# Substitutions in a nanobody against small nuclear ribonucleoprotein E

The target was small nuclear ribonucleoprotein E: MSSKVQRIMVQPITLIFRYLQQRSPVQIWLYEQLDTRIEGQIIGFDEFMNLVLDNAAEVNTKKGTRKEVGRILLKGDNITLIQSASGSMS

The starting nanobody, numbered sequentially along its chain, was: EVQLVESGGGLVQPGGSLTLSCAASGFTFSSNSMAWYRQAPGKKRELVAYIFRSGSTLYMKSVKGRFTISRDNAKNSVYLQMNSLRAEDTAVYYCAAGVISEPKFYWGQGTLVTVSS

In silico complex, binder last:
């Protein structure tokens, strides 16, 4: 089965460190879940881009719904893109 | 059950050096990233340095070249060597760990560093 056009972004580890430093809320795009984003603040990470997110929420962009999920682990294998939530709040 | 205990804080003159230590227990230390944070009076807590389980390190811009984070997996300890200290480095310094497998984030009690003449 051919994949949909998907963009897997290799985020430099220094960008993740900057988000952690700035305590900036981020929006995270998930692999194979194009309608769902995770928003939250990165409070920990490892060199494999596994992230501990605080104040996290699941955002369904198709339904326009938001569900608070608290503090979660997000496995690096599921991440397509990380961006500032302020830039994605249009 | 997770404990992070910082030590080594104190009063030091500008240009001086200190070494902070953090003893960790209650989790698999060698499998986790460790960090040092600091909080100056009236300021938000900020990330100073980060060390991966591999030993690779990252630093905030204002301390790069002056501070060195290191770890000793045999002693379950993380260290922060602080050189060329400045008044703006005055803060309570906290050891931190994100235990990925739980997931949880843990802080120590903090150790005060005062840089003053």
């Amino acid at each position: 089965m051919s994949s949909k056009v998907q963009r897997i972004m290799v985020q430099p580890i220094t960008l993740i460190f900057r988000y952690l430093q700035q305590r900036s809320p981020v929006q995270i795009w998930l692999y194979e879940q194009l309608d769902t984003r995770i928003e939250g603040q990165i409070i920990g990470f490892d060199e494999f881009m596994n992230l501990v997110l605080d104040n996290a929420a699941e955002v369904n962009t198709k339904k326009g719904t938001r569900k608070e999920v608290g503090r979660i682990l997000l496995k690096g294998d599921n991440i397509t893109l990380i961006q500032s939530a302020s830039g994605s709040m249009s | 059950e997770v404990q992070l205990v910082e030590s080594g804080g104190g009063l030091v003159q500008p240009g001086g050096s200190l070494t902070l230590s953090c003893a960790a227990s209650g989790f698999t230390f060698s499998s986790n990233s460790m960090a040092w944070y600091r909080q100056a009076p009236g300021k938000k807590r900020e990330l100073v340095a980060y060390i991966f389980r591999s030993g690779s390190t990252l630093y905030m811009k204002s301390v790069k070249g002056r501070f060195t984070i290191s770890r000793d997996n045999a002693k379950n300890s993380v260290y922060l060597q602080m050189n060329s200290l400045r008044a703006e480095d005055t803060a309570v310094y906290y050891c931190a760990a994100g235990v990925i497998s739980e997931p949880k984030f843990y802080w120590g009690q903090g150790t005060l560093v005062t840089v003053s003449s």

All structures and binding outcomes described here were computed, and none was measured.

## I100Y+P103L

In the binder's CDR3, Ile100 rested on target Leu73, and Pro103 on target Val52, Ile72 and Leu73. The variant carrying I100Y+P103L scored below the starting design, which remained the baseline. It could not be placed reliably on the target, perhaps because one or both larger side chains lacked room.

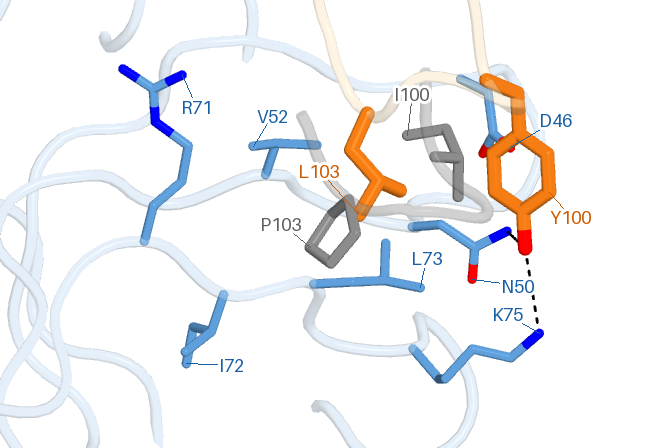
I100Y+P103L near target Val52, Ile72 and Leu73, with old side chains gray, new ones orange and target residues blue. In every panel, a dashed line is a polar contact in that particular model; the text follows the consensus of the predictions, so the two can differ.

## S33P+P103A

S33P removed a CDR1 serine that hydrogen-bonded to the backbone of target Phe45, while P103A trimmed the proline lying against target Val52, Ile72 and Leu73. The pair scored far above the baseline and replaced it.

Pro33 only grazed Phe45, and Ala103 kept the Leu73 contact. Binder Ser54 gained a backbone hydrogen bond to target Glu47, and binder Ile100 traded target Leu73 for Gly44. The loops may have settled into a better fit, but neither substitution can be credited alone.

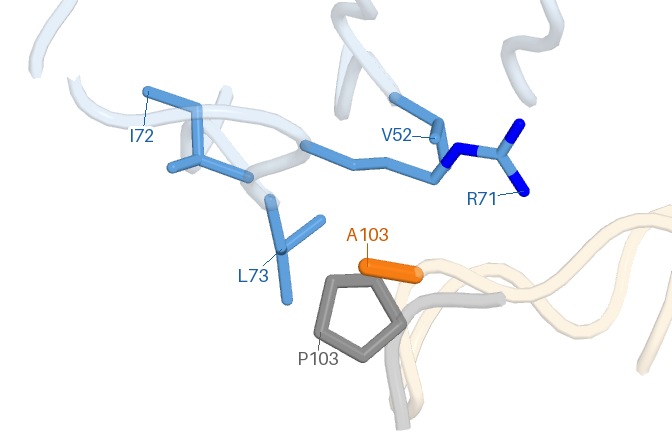
P103A beside target Val52, Ile72 and Leu73.

## L58F

L58F enlarged a CDR2 leucine that lay against target Phe17. This variant was expected to be a weaker binder and was dropped. Phe58 reached target Ile13 and Thr14 as well as Phe17, so the contacts did not explain the loss: touching more of a helix need not mean fitting it better.

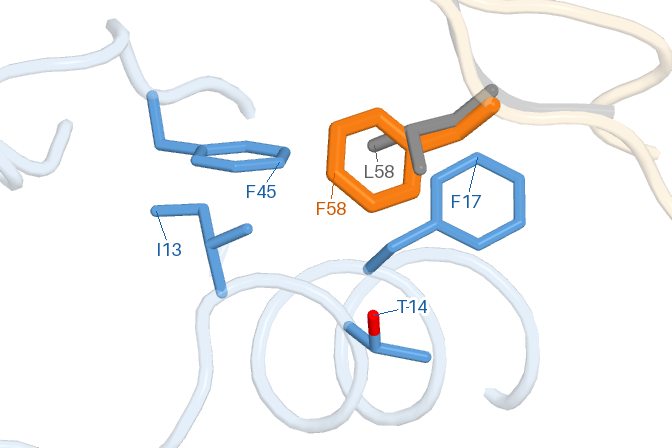
L58F with target Ile13, Thr14 and Phe17.

## I100Y

Binder Ile100, now nestled against target Gly44, Phe45, Asn50 and Val52, was changed to tyrosine on its own. The result fell far below the baseline. No dependable binding arrangement emerged, suggesting that a long aromatic side chain with a hydroxyl suited this spot poorly.

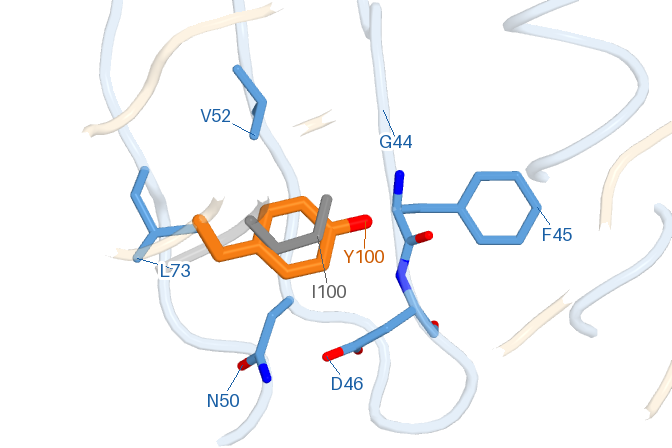
I100Y among target Gly44, Phe45, Asn50 and Val52.

## F105L

Phe105 in CDR3 leaned on Ile43 in a target strand. With F105L, the nanobody was expected to be a stronger binder, and it became the baseline. Leu105 kept the same partner, so the smaller aliphatic side chain may simply have fitted that hydrophobic surface more comfortably.

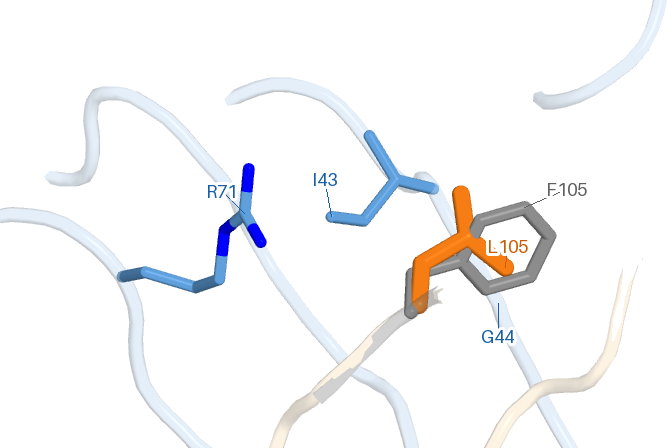
F105L next to target Ile43, Gly44 and Arg71.

## Y59F

Y59F took the hydroxyl off a CDR2 tyrosine that only brushed target Phe17. The variant scored about level with the baseline and was not kept. Phe59 was just as peripheral, so the hydroxyl probably mattered little.

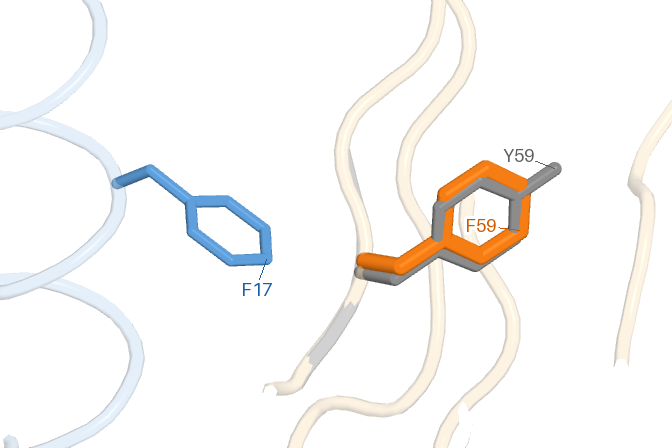
Y59F near target Phe17.

## S54D

Ser54 in CDR2, in light contact with target Glu47, became aspartate. A far weaker binder was predicted. Asp54 put a negative charge close to Glu47, and the repulsion likely outweighed a new salt bridge from binder Arg53 to that same glutamate.

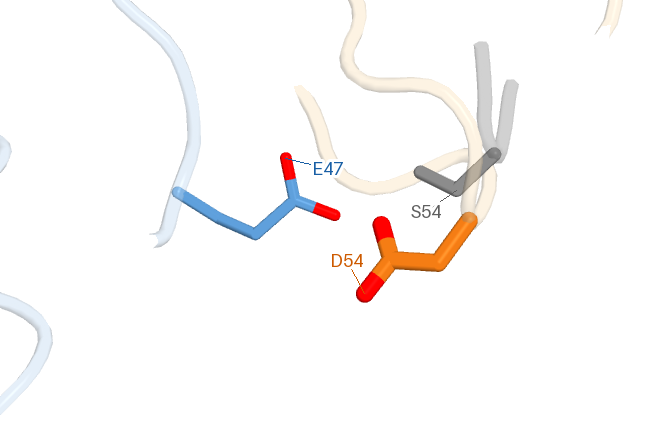
S54D beside target Glu47.

## Y50A

Y50A cut back a CDR2 tyrosine that contacted target Phe17, Leu20 and Phe45 and hydrogen-bonded to the Phe45 backbone. It scored far below the baseline, and the modelled complex became uncertain. Alanine presumably could neither cover the hydrophobic patch nor replace the hydroxyl's bond.

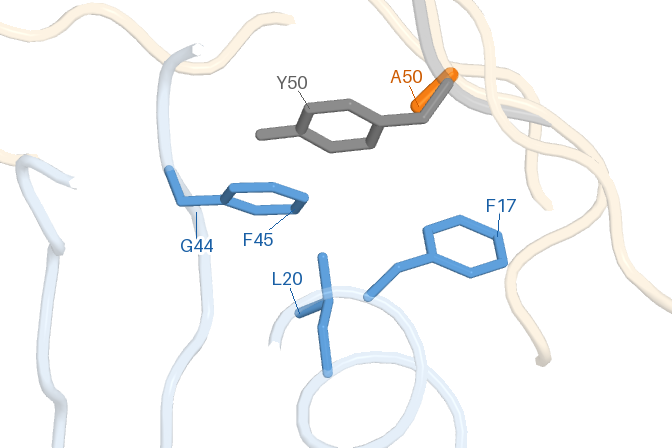
Y50A laid onto the earlier design's pose, with target Phe17, Leu20 and Phe45.

## I100Y with Leu105 in place

I100Y was repeated on the baseline containing Leu105, where binder Ile100 touched target Gly44, Phe45 and Val52. Again the variant was expected to be a much weaker binder. Its placement was unreliable, consistent with tyrosine still being too bulky here.

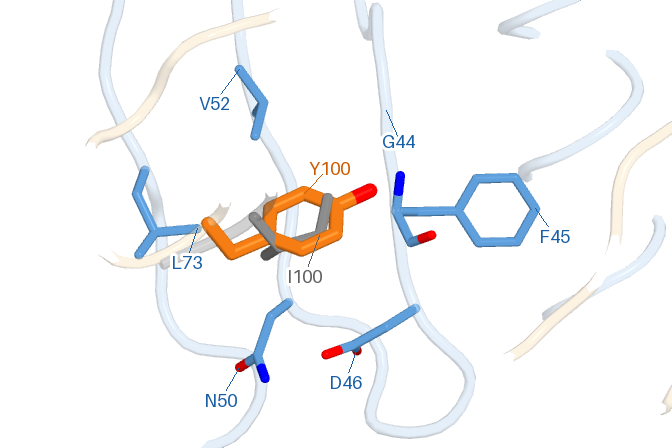
I100Y with target Gly44, Phe45 and Val52.

## S54Y

S54Y put an aromatic ring where binder Ser54 skimmed target Glu47. The variant scored below the baseline. Tyr54 also met Glu47 only lightly, leaving no clear explanation in the contacts, although both replacements tried here suggested a preference for a small, neutral residue.

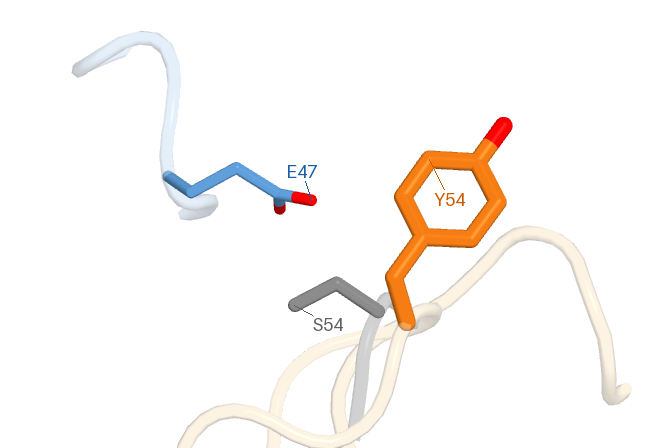
S54Y near target Glu47.

## L58V+A103G

L58V+A103G shortened two binder side chains, Leu58 on target Phe17 and Ala103, which in this baseline met target Val52, Ile72 and Leu73. Together they scored far below the baseline. No convincing complex was predicted. Lost hydrophobic contact or a loop loosened by glycine could have been responsible.

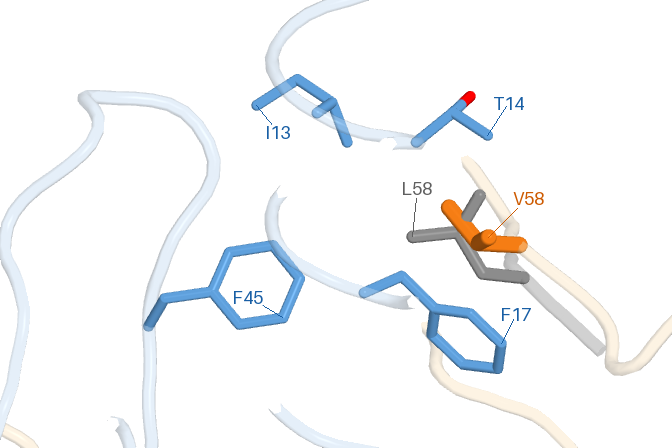
L58V with target Ile13, Thr14, Phe17 and Phe45.

## Y50W+I100Y

Binder Tyr50 sat against target Phe17, Leu20 and Phe45, and binder Ile100 against target Gly44, Phe45 and Val52. With Y50W+I100Y, a far weaker binder was expected, and its position on the target was unresolved. Tryptophan lacks the hydroxyl that bonded to the Phe45 backbone, but I100Y was already damaging alone, so the effect of Y50W remained unknown.

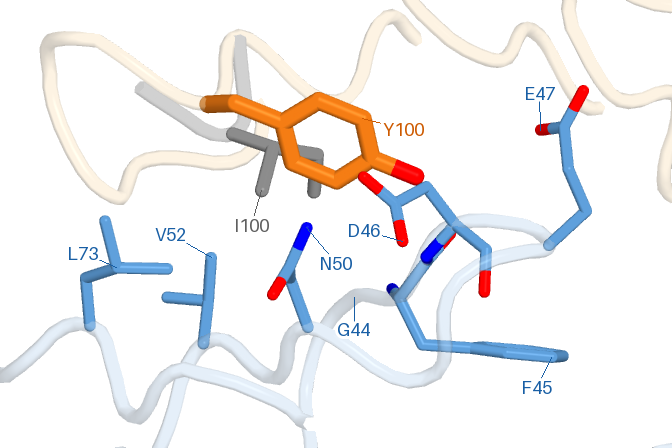
I100Y laid onto the earlier design's pose, near target Gly44, Phe45 and Val52.

## Y50K+A103V

Y50K+A103V replaced the binder's ring on target Phe17, Leu20 and Phe45 with lysine, and enlarged its alanine facing target Val52, Ile72 and Leu73. This variant scored far below the baseline and had no trustworthy placement. A charge on the hydrophobic patch was a plausible cause, though crowding by valine could have contributed.

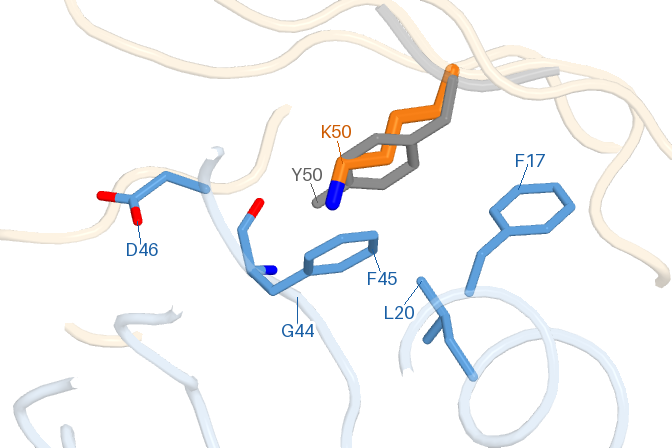
Y50K laid onto the earlier design's pose, beside target Phe17, Leu20 and Phe45.

## G98I

G98I added a side chain at a CDR3 glycine that had no consistent contact with the target. The variant was expected to be a far stronger binder and became the baseline. Ile98 settled against target Gly44, and binder Pro33 gained contact with target Asp46. Because Gly44 has no side chain, isoleucine may have filled open space over that strand while also stiffening the loop.

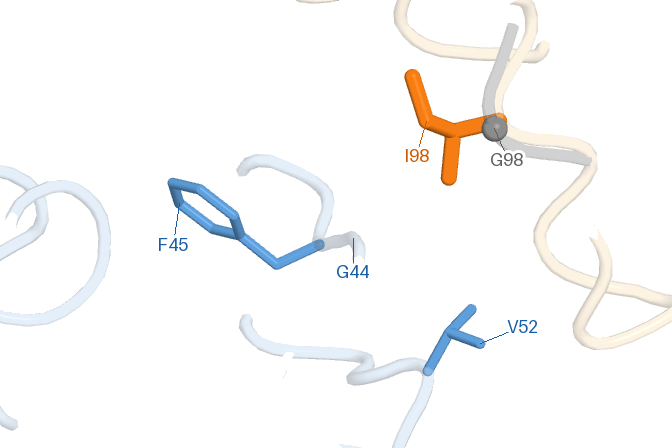
G98I with target Gly44, Phe45 and Val52.

## L58F+I100A

Before L58F+I100A, binder Leu58 touched target Phe17, and binder Ile100 now lay on target Phe45 and Asp46. The pair scored far below the baseline. Phe58 again spread over target Ile13, Thr14 and Phe17, while Ala100 made only glancing contact with target Val52 and Leu73. L58F alone had cost less on an earlier baseline, so losing the isoleucine's packing probably added to the damage.

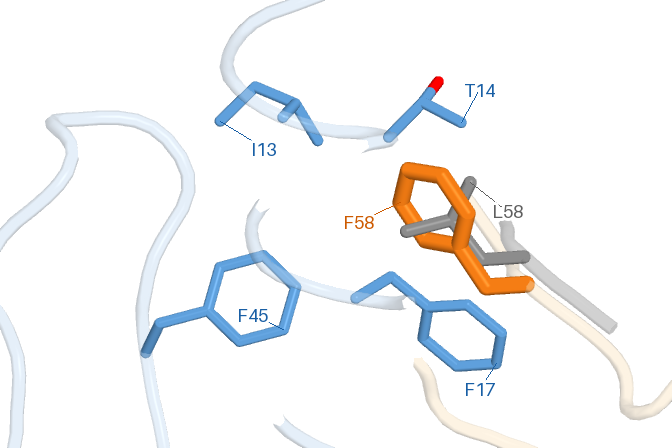
L58F beside target Ile13, Thr14 and Phe17.

## F52L

F52L replaced a CDR2 ring that contacted target Ile13, Phe45, Asp46 and Glu47. Predicted binding was essentially unchanged, and the baseline stayed. Leu52 kept all those partners except Ile13, while binder Leu58 picked up target Thr14. Hydrophobic bulk seemed sufficient here without a ring.

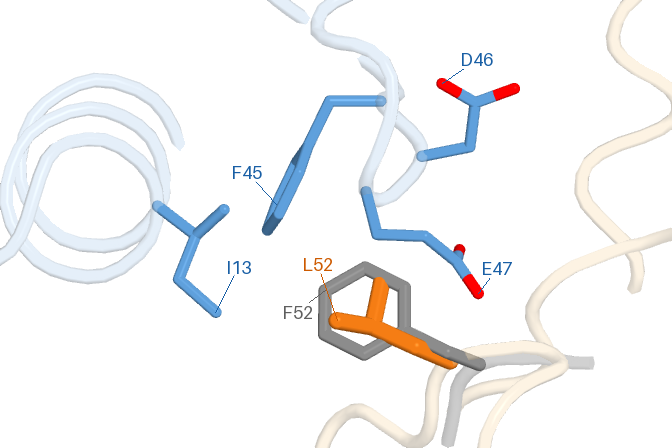
F52L among target Ile13, Phe45, Asp46 and Glu47.

## What this target wants from a binder

The best design carried S33P+G98I+P103A+F105L, scored far above the start and had a confidently predicted interface. Its sequence was: EVQLVESGGGLVQPGGSLTLSCAASGFTFSSNPMAWYRQAPGKKRELVAYIFRSGSTLYMKSVKGRFTISRDNAKNSVYLQMNSLRAEDTAVYYCAAIVISEAKLYWGQGTLVTVSS

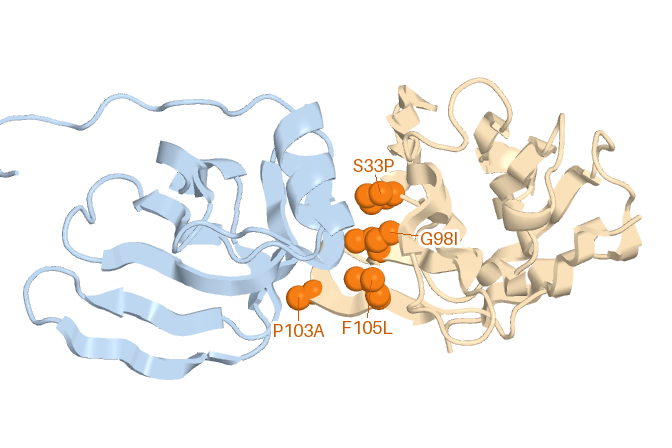
The final complex, with the target pale blue, the binder pale orange and side chains that differ from the start as orange spheres.

The predictions favored a largely hydrophobic interface centered on binder Tyr50, whose ring covered target Phe17, Leu20 and Phe45 while its hydroxyl bonded to the Phe45 backbone. Around it, the binder's framework Leu47 met target Phe17 and Leu20, leucine was preferred to phenylalanine at position 58, and position 52 accepted either. Small, neutral Ser54 in the binder finished with hydrogen bonds to target Glu47, and framework Arg45 with a backbone hydrogen bond to target Arg23.

Along the target's strands, the predictions favored aliphatic CDR3 side chains of matched size: Ile98 over target Gly44, Ile100 on target Phe45 and Asp46, and Leu105 on target Ile43. Binder Ala103 on target Leu73 and Pro33 on target Asp46 were favored as a pair.

They argued against stripping the binder's Tyr50 side chain, placing tyrosine at position 100 or 54, and bringing a negative charge near target Glu47. Shrinking binder Leu58, Ile100 or Ala103 also looked risky, although those substitutions were seen only in combinations.